Student: A phenylalanine sits among charged side chains on this target, a Chromatiales protein containing a type II secretion GspE N-terminal domain.

The target: MFQHTGMSVTPNKPLLAGLARTLAGAGLLNEERTYEAAQEAAKRKVPFVSFLVESKLISSSDIAWVASKEFGVPLLDINAFEFDPEITKMVAENLIKKHHGFPLFKRGNRLFIGVSDPTNLQALDEIKFHVGANTEAVLVEEDKLAKAIEKALDAADTSLSQLGNLCKSPRSDR

The starting nanobody: DVQLVESGGGLVQPGGSLRLSCAASESISGIAFMAWYRQGPGEQRELVAVILRDGYTNYADSVKGRFTISRDNAKNMVYLLMSNLRPEDTAVYYCNRVGYGPWGQGTQVTVSS

Co-folded model of the target and the binder:
Amino acid sequence: MFQHTGMSVTPNKPLLAGLARTLAGAGLLNEERTYEAAQEAAKRKVPFVSFLVESKLISSSDIAWVASKEFGVPLLDINAFEFDPEITKMVAENLIKKHHGFPLFKRGNRLFIGVSDPTNLQALDEIKFHVGANTEAVLVEEDKLAKAIEKALDAADTSLSQLGNLCKSPRSDR
Amino acid sequence: DVQLVESGGGLVQPGGSLRLSCAASESISGIAFMAWYRQGPGEQRELVAVILRDGYTNYADSVKGRFTISRDNAKNMVYLLMSNLRPEDTAVYYCNRVGYGPWGQGTQVTVSS
């Protein structure tokens, strides 16, 4: 069914804002579909970029390229990056999961947080207050960011899974 | 809650075709994002096709050109037509709303080499 645009009654309040407007303006997905995706992501309580990538609506690389260009945030290929565990530990796992941001490195009192949505400024502020260091965004492709977060959150579960795998055999394990 | 029941899987030779069906317990006309997923042996579940309320579709690269997703809102059905099947398409296939957590039983597709 057609969704009308009557929600915005002021000329300066776009139906799309932030990253959603940028992606639609770049022609990656039309305005109506982008709006509907943003509404659904909010309803499901999932990050907007995660929803777009998991649903195959827009590719991780296209989002990252357009977002880096339009918001002036450097794009880092985290597959070419070696993480320092001491930096990774600076942010509690619950904050990493809550904000969908991954600590990458620190320079002085500035902690650089990998994000897939550079407009999520609240995440940077909350991490800053929790950690006691200034935070800055670095853009990371969503599919790589999600894997990095999942790997970090699964560290303890991986230990339990390895024990479970021993119980299940194959008998060739030593 | 909309319950979704997958069917239509089976054993097929490489190069063959199958049509999977997803029957919904309630109207799907208001569901903006419907999808088919699959989970192969020892693999994570992956989205293979998505269809939006307005008929827009997209596919995983691994199945593009071979799979076709469709929806019939009048019958509360979502379909996946799979053609030119390969052994790597062997998986349990699931239908779901995008972003929704509970999964059905799925339907097994086995492509014999």

How do they meet?

Tutor: All structures and binding effects here are computed, and none are measured. That phenylalanine, target Phe51, lies against binder Phe33 in CDR1 and Val98 in CDR3, while CDR2 covers target Arg33 and Leu57. Numbering is sequential along each chain, and "the parent" is the best design so far.

Student: Is the nanobody with p.Asp54Gly, p.Arg97Asn and p.Gly99Tyr predicted to bind more tightly than the start?

Tutor: No, far less tightly. Binder Asp54 loses the charge that pairs with target Arg33, while positions 97 and 99 change beside target Arg44. No reliable binding arrangement emerges, so the cause is uncertain. The start remains the parent.

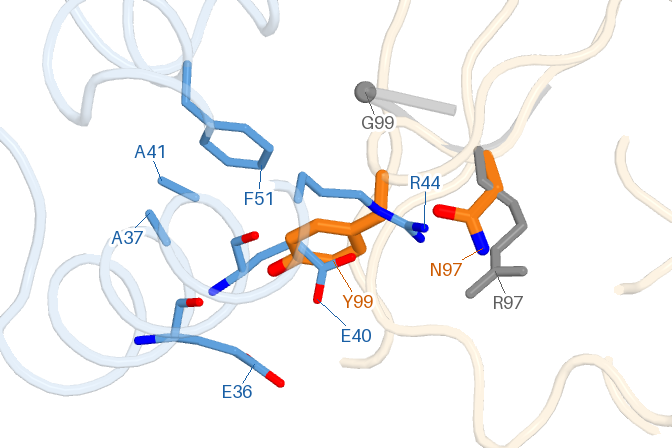
Binder p.Gly99Tyr and p.Arg97Asn are overlaid on the parent near target Glu40, Arg44 and Phe51, with old side chains gray, new ones orange and the target blue. Dashes in these pictures mark polar contacts in a single prediction; the text counts only contacts that most of the models share.

Student: Do p.Ala32Tyr, p.Phe33Trp and p.Val50Gln look favourable or unfavourable?

Tutor: Strongly unfavourable, with no dependable placement predicted. Binder Phe33 fits against target Glu36, Ala37, Glu40, Phe51 and Leu57. Enlarging it along with two lightly touching residues may crowd the interface.

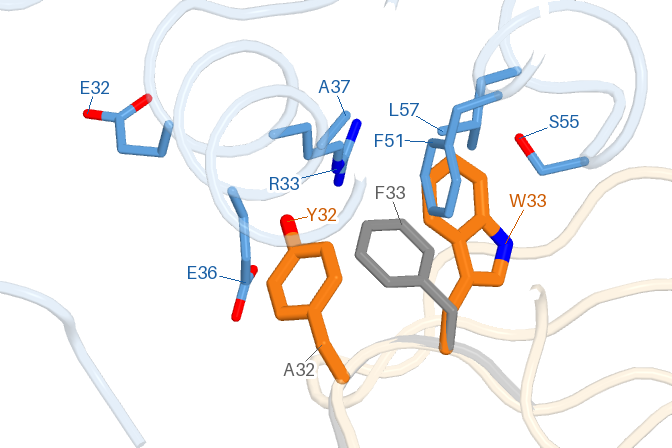
Binder p.Phe33Trp and p.Ala32Tyr are overlaid near target Glu36, Phe51 and Leu57.

Student: Is the design with p.Val50Met, p.Asp54Pro and p.Tyr56Ala worse than the parent?

Tutor: Yes, predicted binding is much worse, and its geometry unclear. Alanine removes the binder ring covering target Leu29, Arg33 and Leu57. Proline cannot keep the salt bridge to that arginine and may distort CDR2.

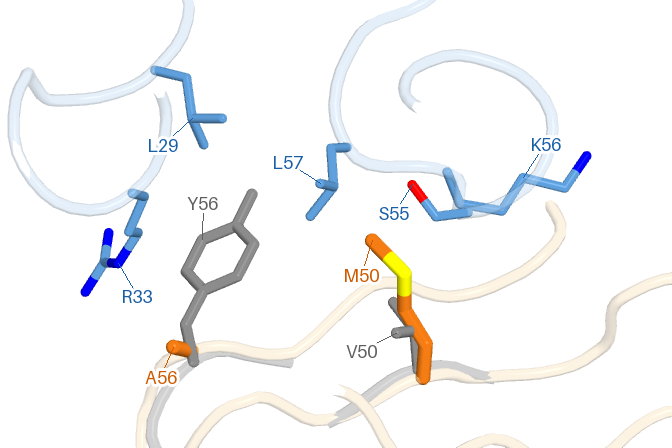
Binder p.Tyr56Ala and p.Val50Met are overlaid near target Arg33, Ser55 and Leu57.

Student: True or false: p.Phe33Leu, p.Tyr56Leu and p.Arg97Asp would favour binding.

Tutor: False; they are predicted to disfavour it heavily. Aspartate might complement target Arg44, but leucines replace both binder rings touching target Leu57. Their flat shape may matter, though no trustworthy complex shows this.

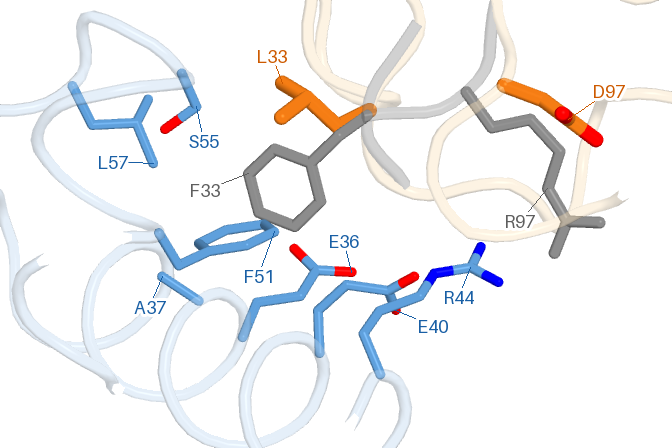
Binder p.Phe33Leu and p.Arg97Asp are overlaid near target Arg44, Phe51 and Leu57.

Student: Are p.Tyr56Arg, p.Arg97Tyr and p.Tyr100Ala worth it?

Tutor: Probably not; binding is predicted to fall sharply, with no settled fit. Binder Tyr100 only grazes target Arg44, so a likelier problem is trading binder Tyr56 for a positive charge beside target Arg33.

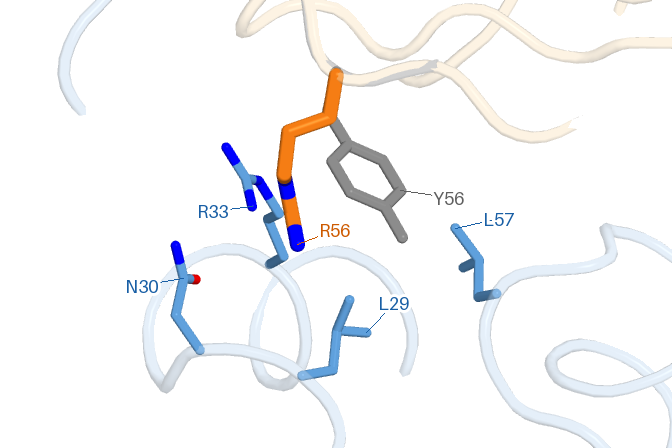
Binder p.Tyr56Arg is overlaid near target Leu29, Arg33 and Leu57.

Student: Should p.Arg53Thr, p.Tyr56His and p.Tyr100Leu count as a gain in binding?

Tutor: No, as a large predicted loss. Threonine cannot reproduce binder Arg53's salt bridge to target Glu36, and histidine offers the target leucines a smaller, more polar ring. The new contacts are unresolved.

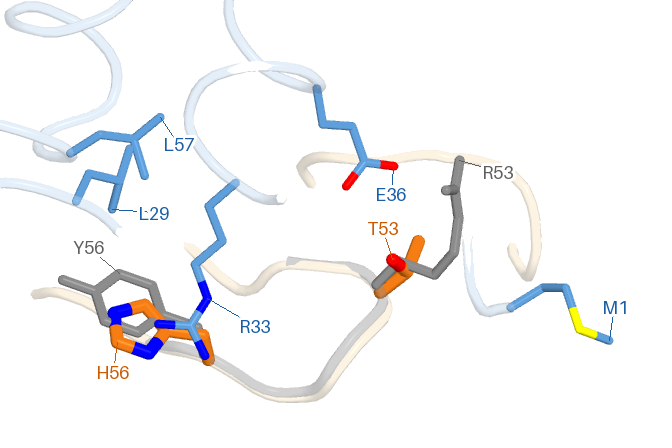
Binder p.Tyr56His and p.Arg53Thr are overlaid near target Arg33, Glu36 and Leu57.

Student: Do p.Ala32Lys, p.Phe33Val and p.Arg53Leu tighten binding?

Tutor: No, it is expected to be far weaker. The binder gives up its ring against target Phe51 and its existing bridge to target Glu36. The added lysine apparently cannot compensate, and placement is uncertain.

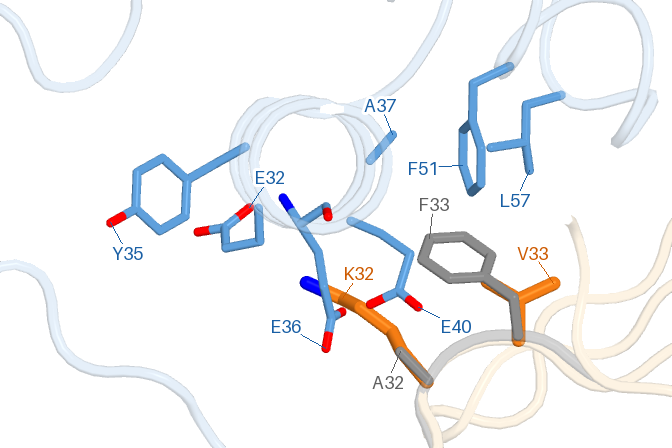
Binder p.Phe33Val and p.Ala32Lys are overlaid near target Glu36, Ala37 and Phe51.

Student: Favourable or unfavourable: p.Arg53Lys, p.Tyr100Leu and p.Gly101Glu?

Tutor: Favourable in the prediction, so this becomes the parent. Binder Lys53 keeps the bridge to target Glu36. Binder Leu100 rests against target Arg44, which now hydrogen-bonds to the backbone of binder Arg97 and Val98 and no longer lies close to Arg97's charge. Binder Glu101 makes no lasting contact. Better accommodation of the target arginine may explain the gain, but no replacement is isolated.

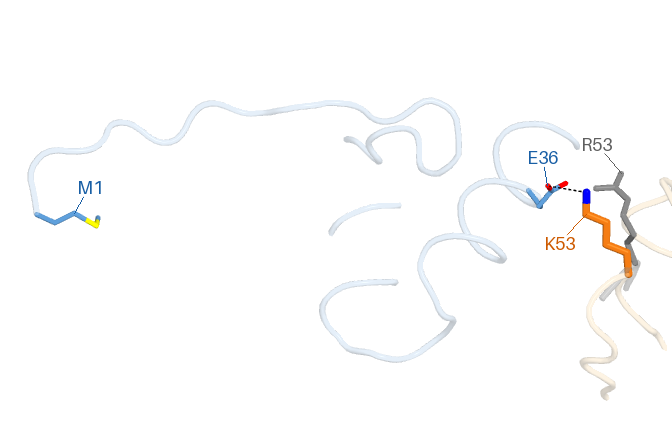
Binder p.Arg53Lys is shown with target Met1 and Glu36.

Student: Is adding p.Tyr56Phe, p.Arg97Asp and p.Val98Glu worse than keeping this parent?

Tutor: Yes, predicted to be far worse, without a credible arrangement. Binder Val98 lies against target Phe51 and Ser55, where burying a charge could be costly. Position 56 keeps its ring, but the effect of losing the hydroxyl cannot be separated.

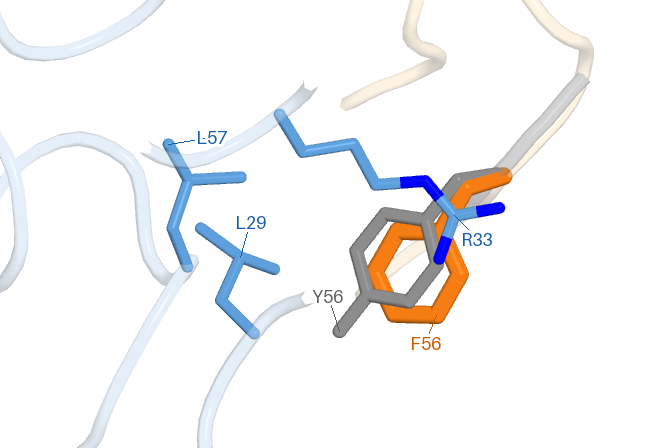
Binder p.Tyr56Phe is overlaid near target Leu29, Arg33 and Leu57.

Student: True or false: p.Ala32Gln, p.Phe33Asn and p.Leu52Lys would help.

Tutor: False; computed binding drops steeply and the fit is undetermined. Binder Phe33 and Leu52 both cover target Leu57. Polar replacements probably spoil that packing, and lysine may repel target Arg33.

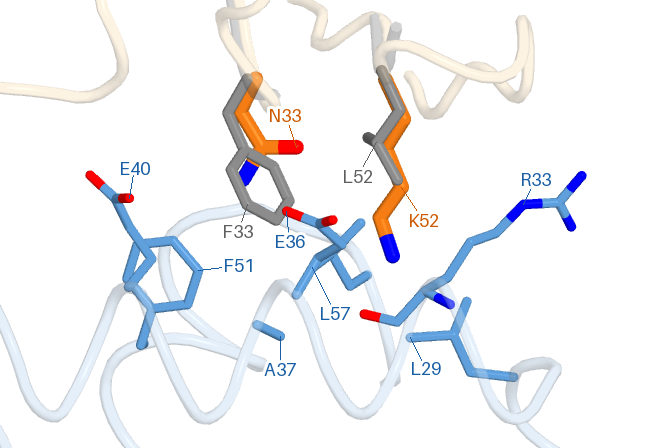
Binder p.Phe33Asn and p.Leu52Lys are overlaid near target Arg33, Phe51 and Leu57.

Student: Would p.Phe33Leu, p.Lys53Met and p.Asn58Arg be worthwhile?

Tutor: Probably not; a large fall is predicted. They remove the CDR1 ring, the charge facing target Glu36 and the amide that hydrogen-bonds to target Lys56's backbone. Any could matter, and no firm structure emerges.

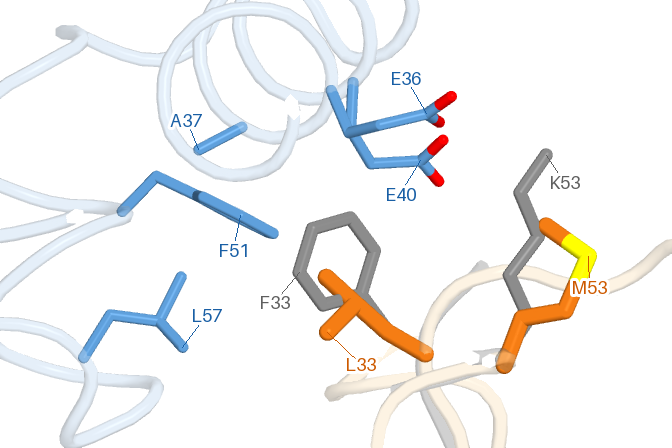
Binder p.Phe33Leu and p.Lys53Met are overlaid near target Glu36 and Phe51.

Student: Do p.Asp54Arg, p.Asn58Ser and p.Gly99Gln make a gain-of-binding design?

Tutor: No, modelled binding declines greatly. Reversing binder Asp54's charge could turn attraction to target Arg33 into repulsion, and serine may not reach target Lys56's backbone. Both are inferences, since the new arrangement is unreliable.

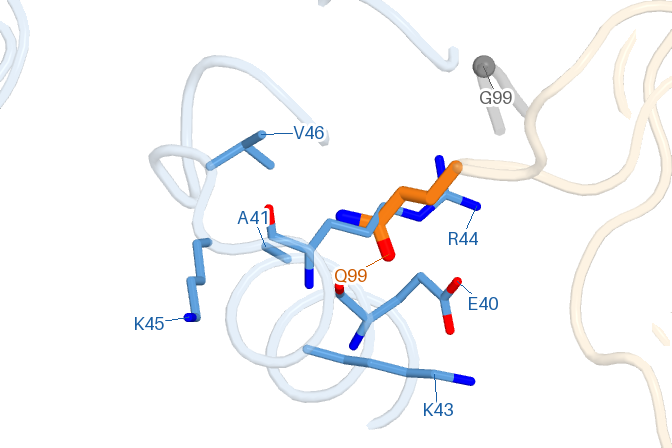
Binder p.Gly99Gln is overlaid near target Glu40, Arg44 and Val46.

Student: With p.Ala32Ser, p.Gly99Tyr and p.Leu100Tyr, is binding tighter than the parent's?

Tutor: Yes, it is predicted to be tighter, and this becomes the parent. Binder Ser32 hydrogen-bonds to target Glu36, which alanine only brushes. Where glycine offers little, binder Tyr99 lies against target Arg44, Val46, Phe51 and Glu54. Its backbone bonds to that arginine in place of positions 97 and 98. Binder Tyr100 keeps the arginine packing and hydrogen-bonds to target Glu40, while framework Gln44 regains its starting bond to target Glu150.

The broader coverage plausibly helps, but p.Gly99Tyr also appears in the first design, so it guarantees nothing alone.

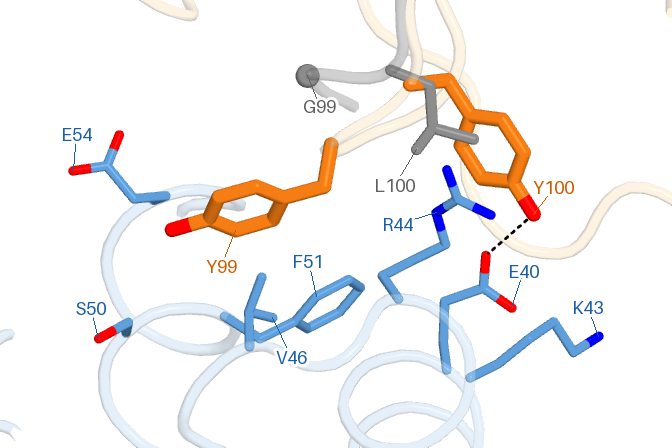
Binder p.Gly99Tyr and p.Leu100Tyr are shown near target Glu40, Arg44 and Phe51, with the old binder overlaid.

Student: Are p.Leu52Tyr, p.Tyr100Asn and p.Glu101Tyr favourable or unfavourable?

Tutor: Very unfavourable, as modelled. Binder Tyr52 touches target Arg33 and Glu36 but abandons Leu57. Binder Asn100 hydrogen-bonds to target Arg44 instead of Glu40, and position 101 still has no steady partner. Binder Gln44 and Tyr99 lose their hydrogen bonds, and binder Arg97 again approaches target Arg44's like charge, suggesting a wider shift.

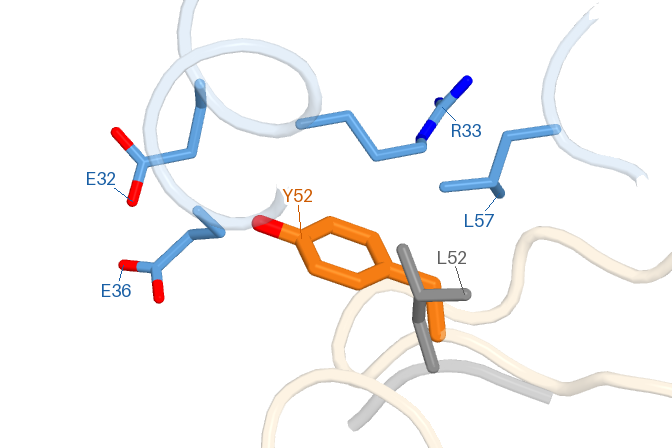
Binder p.Leu52Tyr is shown with target Arg33, Glu36 and Leu57.

Student: Do p.Asp54Asn, p.Tyr99Arg and p.Tyr100Glu make binding worse?

Tutor: Yes, far worse by prediction, with no convincing placement. Both binder rings around target Arg44 disappear, and neutral asparagine cannot form a salt bridge with target Arg33.

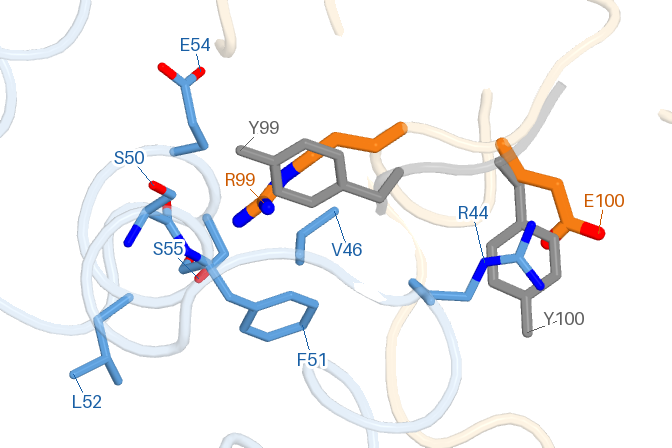
Binder p.Tyr99Arg and p.Tyr100Glu are overlaid near target Arg44, Phe51 and Glu54.

Student: True or false: p.Leu52Glu, p.Asp54Glu and p.Tyr99Arg would favour binding.

Tutor: False; a severe loss is expected, and the contacts are uncertain. Acids might suit target Arg33, but binder position 52 also meets hydrophobic target Leu57. Binder Arg99 would put positive charge beside target Arg44.

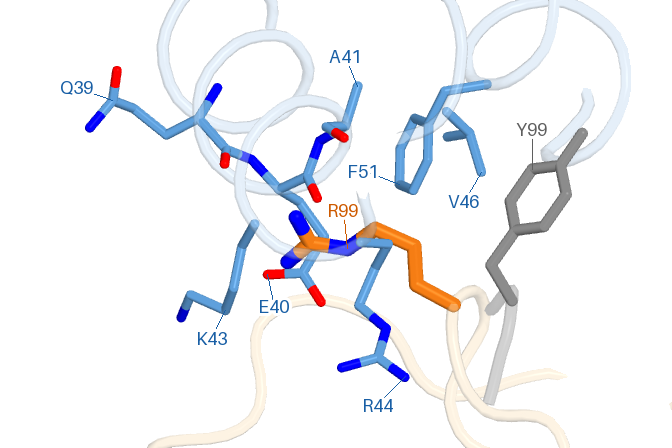
Binder p.Tyr99Arg is overlaid near target Arg44, Val46 and Phe51.

Student: What about p.Ser32Pro, p.Lys53Tyr and p.Val98Leu? Worth it?

Tutor: Probably not; predicted binding falls a long way. Proline loses serine's hydrogen bond to target Glu36, although binder Tyr53 leans on that glutamate, which Lys53 only skims in this parent. Binder Leu98 keeps valine's partners. Binder Tyr99 trades its bond to target Arg44 for one to Glu54, while binder Tyr100 and Gln44 lose theirs. The bulkier leucine may displace CDR3.

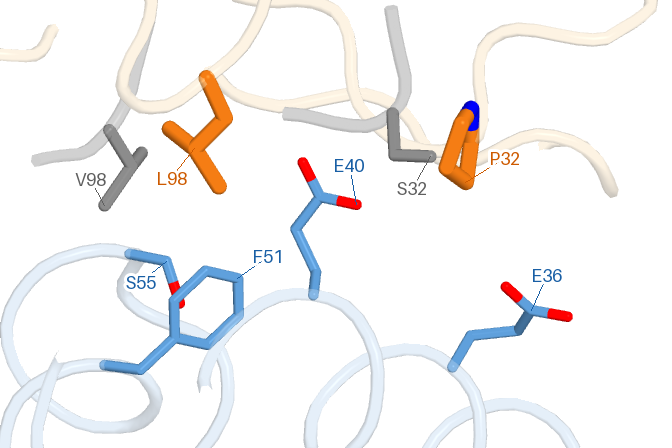
Binder p.Val98Leu and p.Ser32Pro are shown with target Glu36, Glu40, Phe51 and Ser55.

Student: Which design is best overall?

Tutor: The one carrying p.Ala32Ser, p.Arg53Lys, p.Gly99Tyr and p.Gly101Glu, with Tyr100 restored. It is predicted to bind far better than the start, with moderate confidence in its interface.

Its sequence: DVQLVESGGGLVQPGGSLRLSCAASESISGISFMAWYRQGPGEQRELVAVILKDGYTNYADSVKGRFTISRDNAKNMVYLLMSNLRPEDTAVYYCNRVYYEPWGQGTQVTVSS

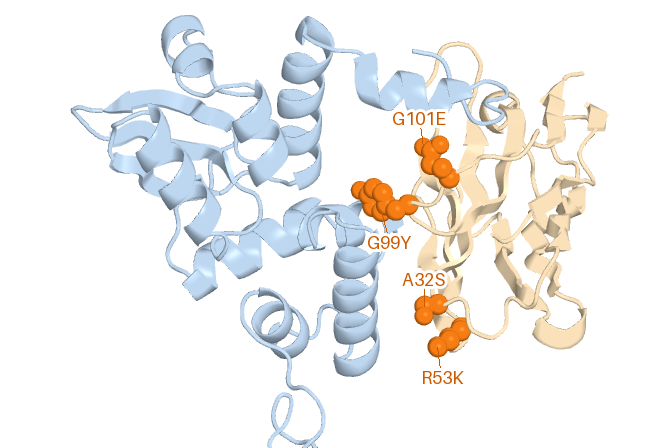
The final complex shows the target pale blue, the binder pale orange and side chains differing from the start as orange spheres.

Student: What does this target want from a binder?

Tutor: The predictions favour hydrophobic cover for target Phe51 and Leu57, supplied by binder Phe33, Leu52, Tyr56 and Val98, and tyrosines at binder positions 99 and 100 around target Arg44. They also favour polar partners: binder Asp54 for target Arg33, binder Ser32 for target Glu36 with a basic residue nearby at 53, and binder Asn58 for target Lys56's backbone.

Because replacements come in groups, each preference is an inference. Still, the predictions argue against resizing binder Phe33, stripping the interface's rings, putting charges into its hydrophobic patch, or placing positive side chains against the target's arginines.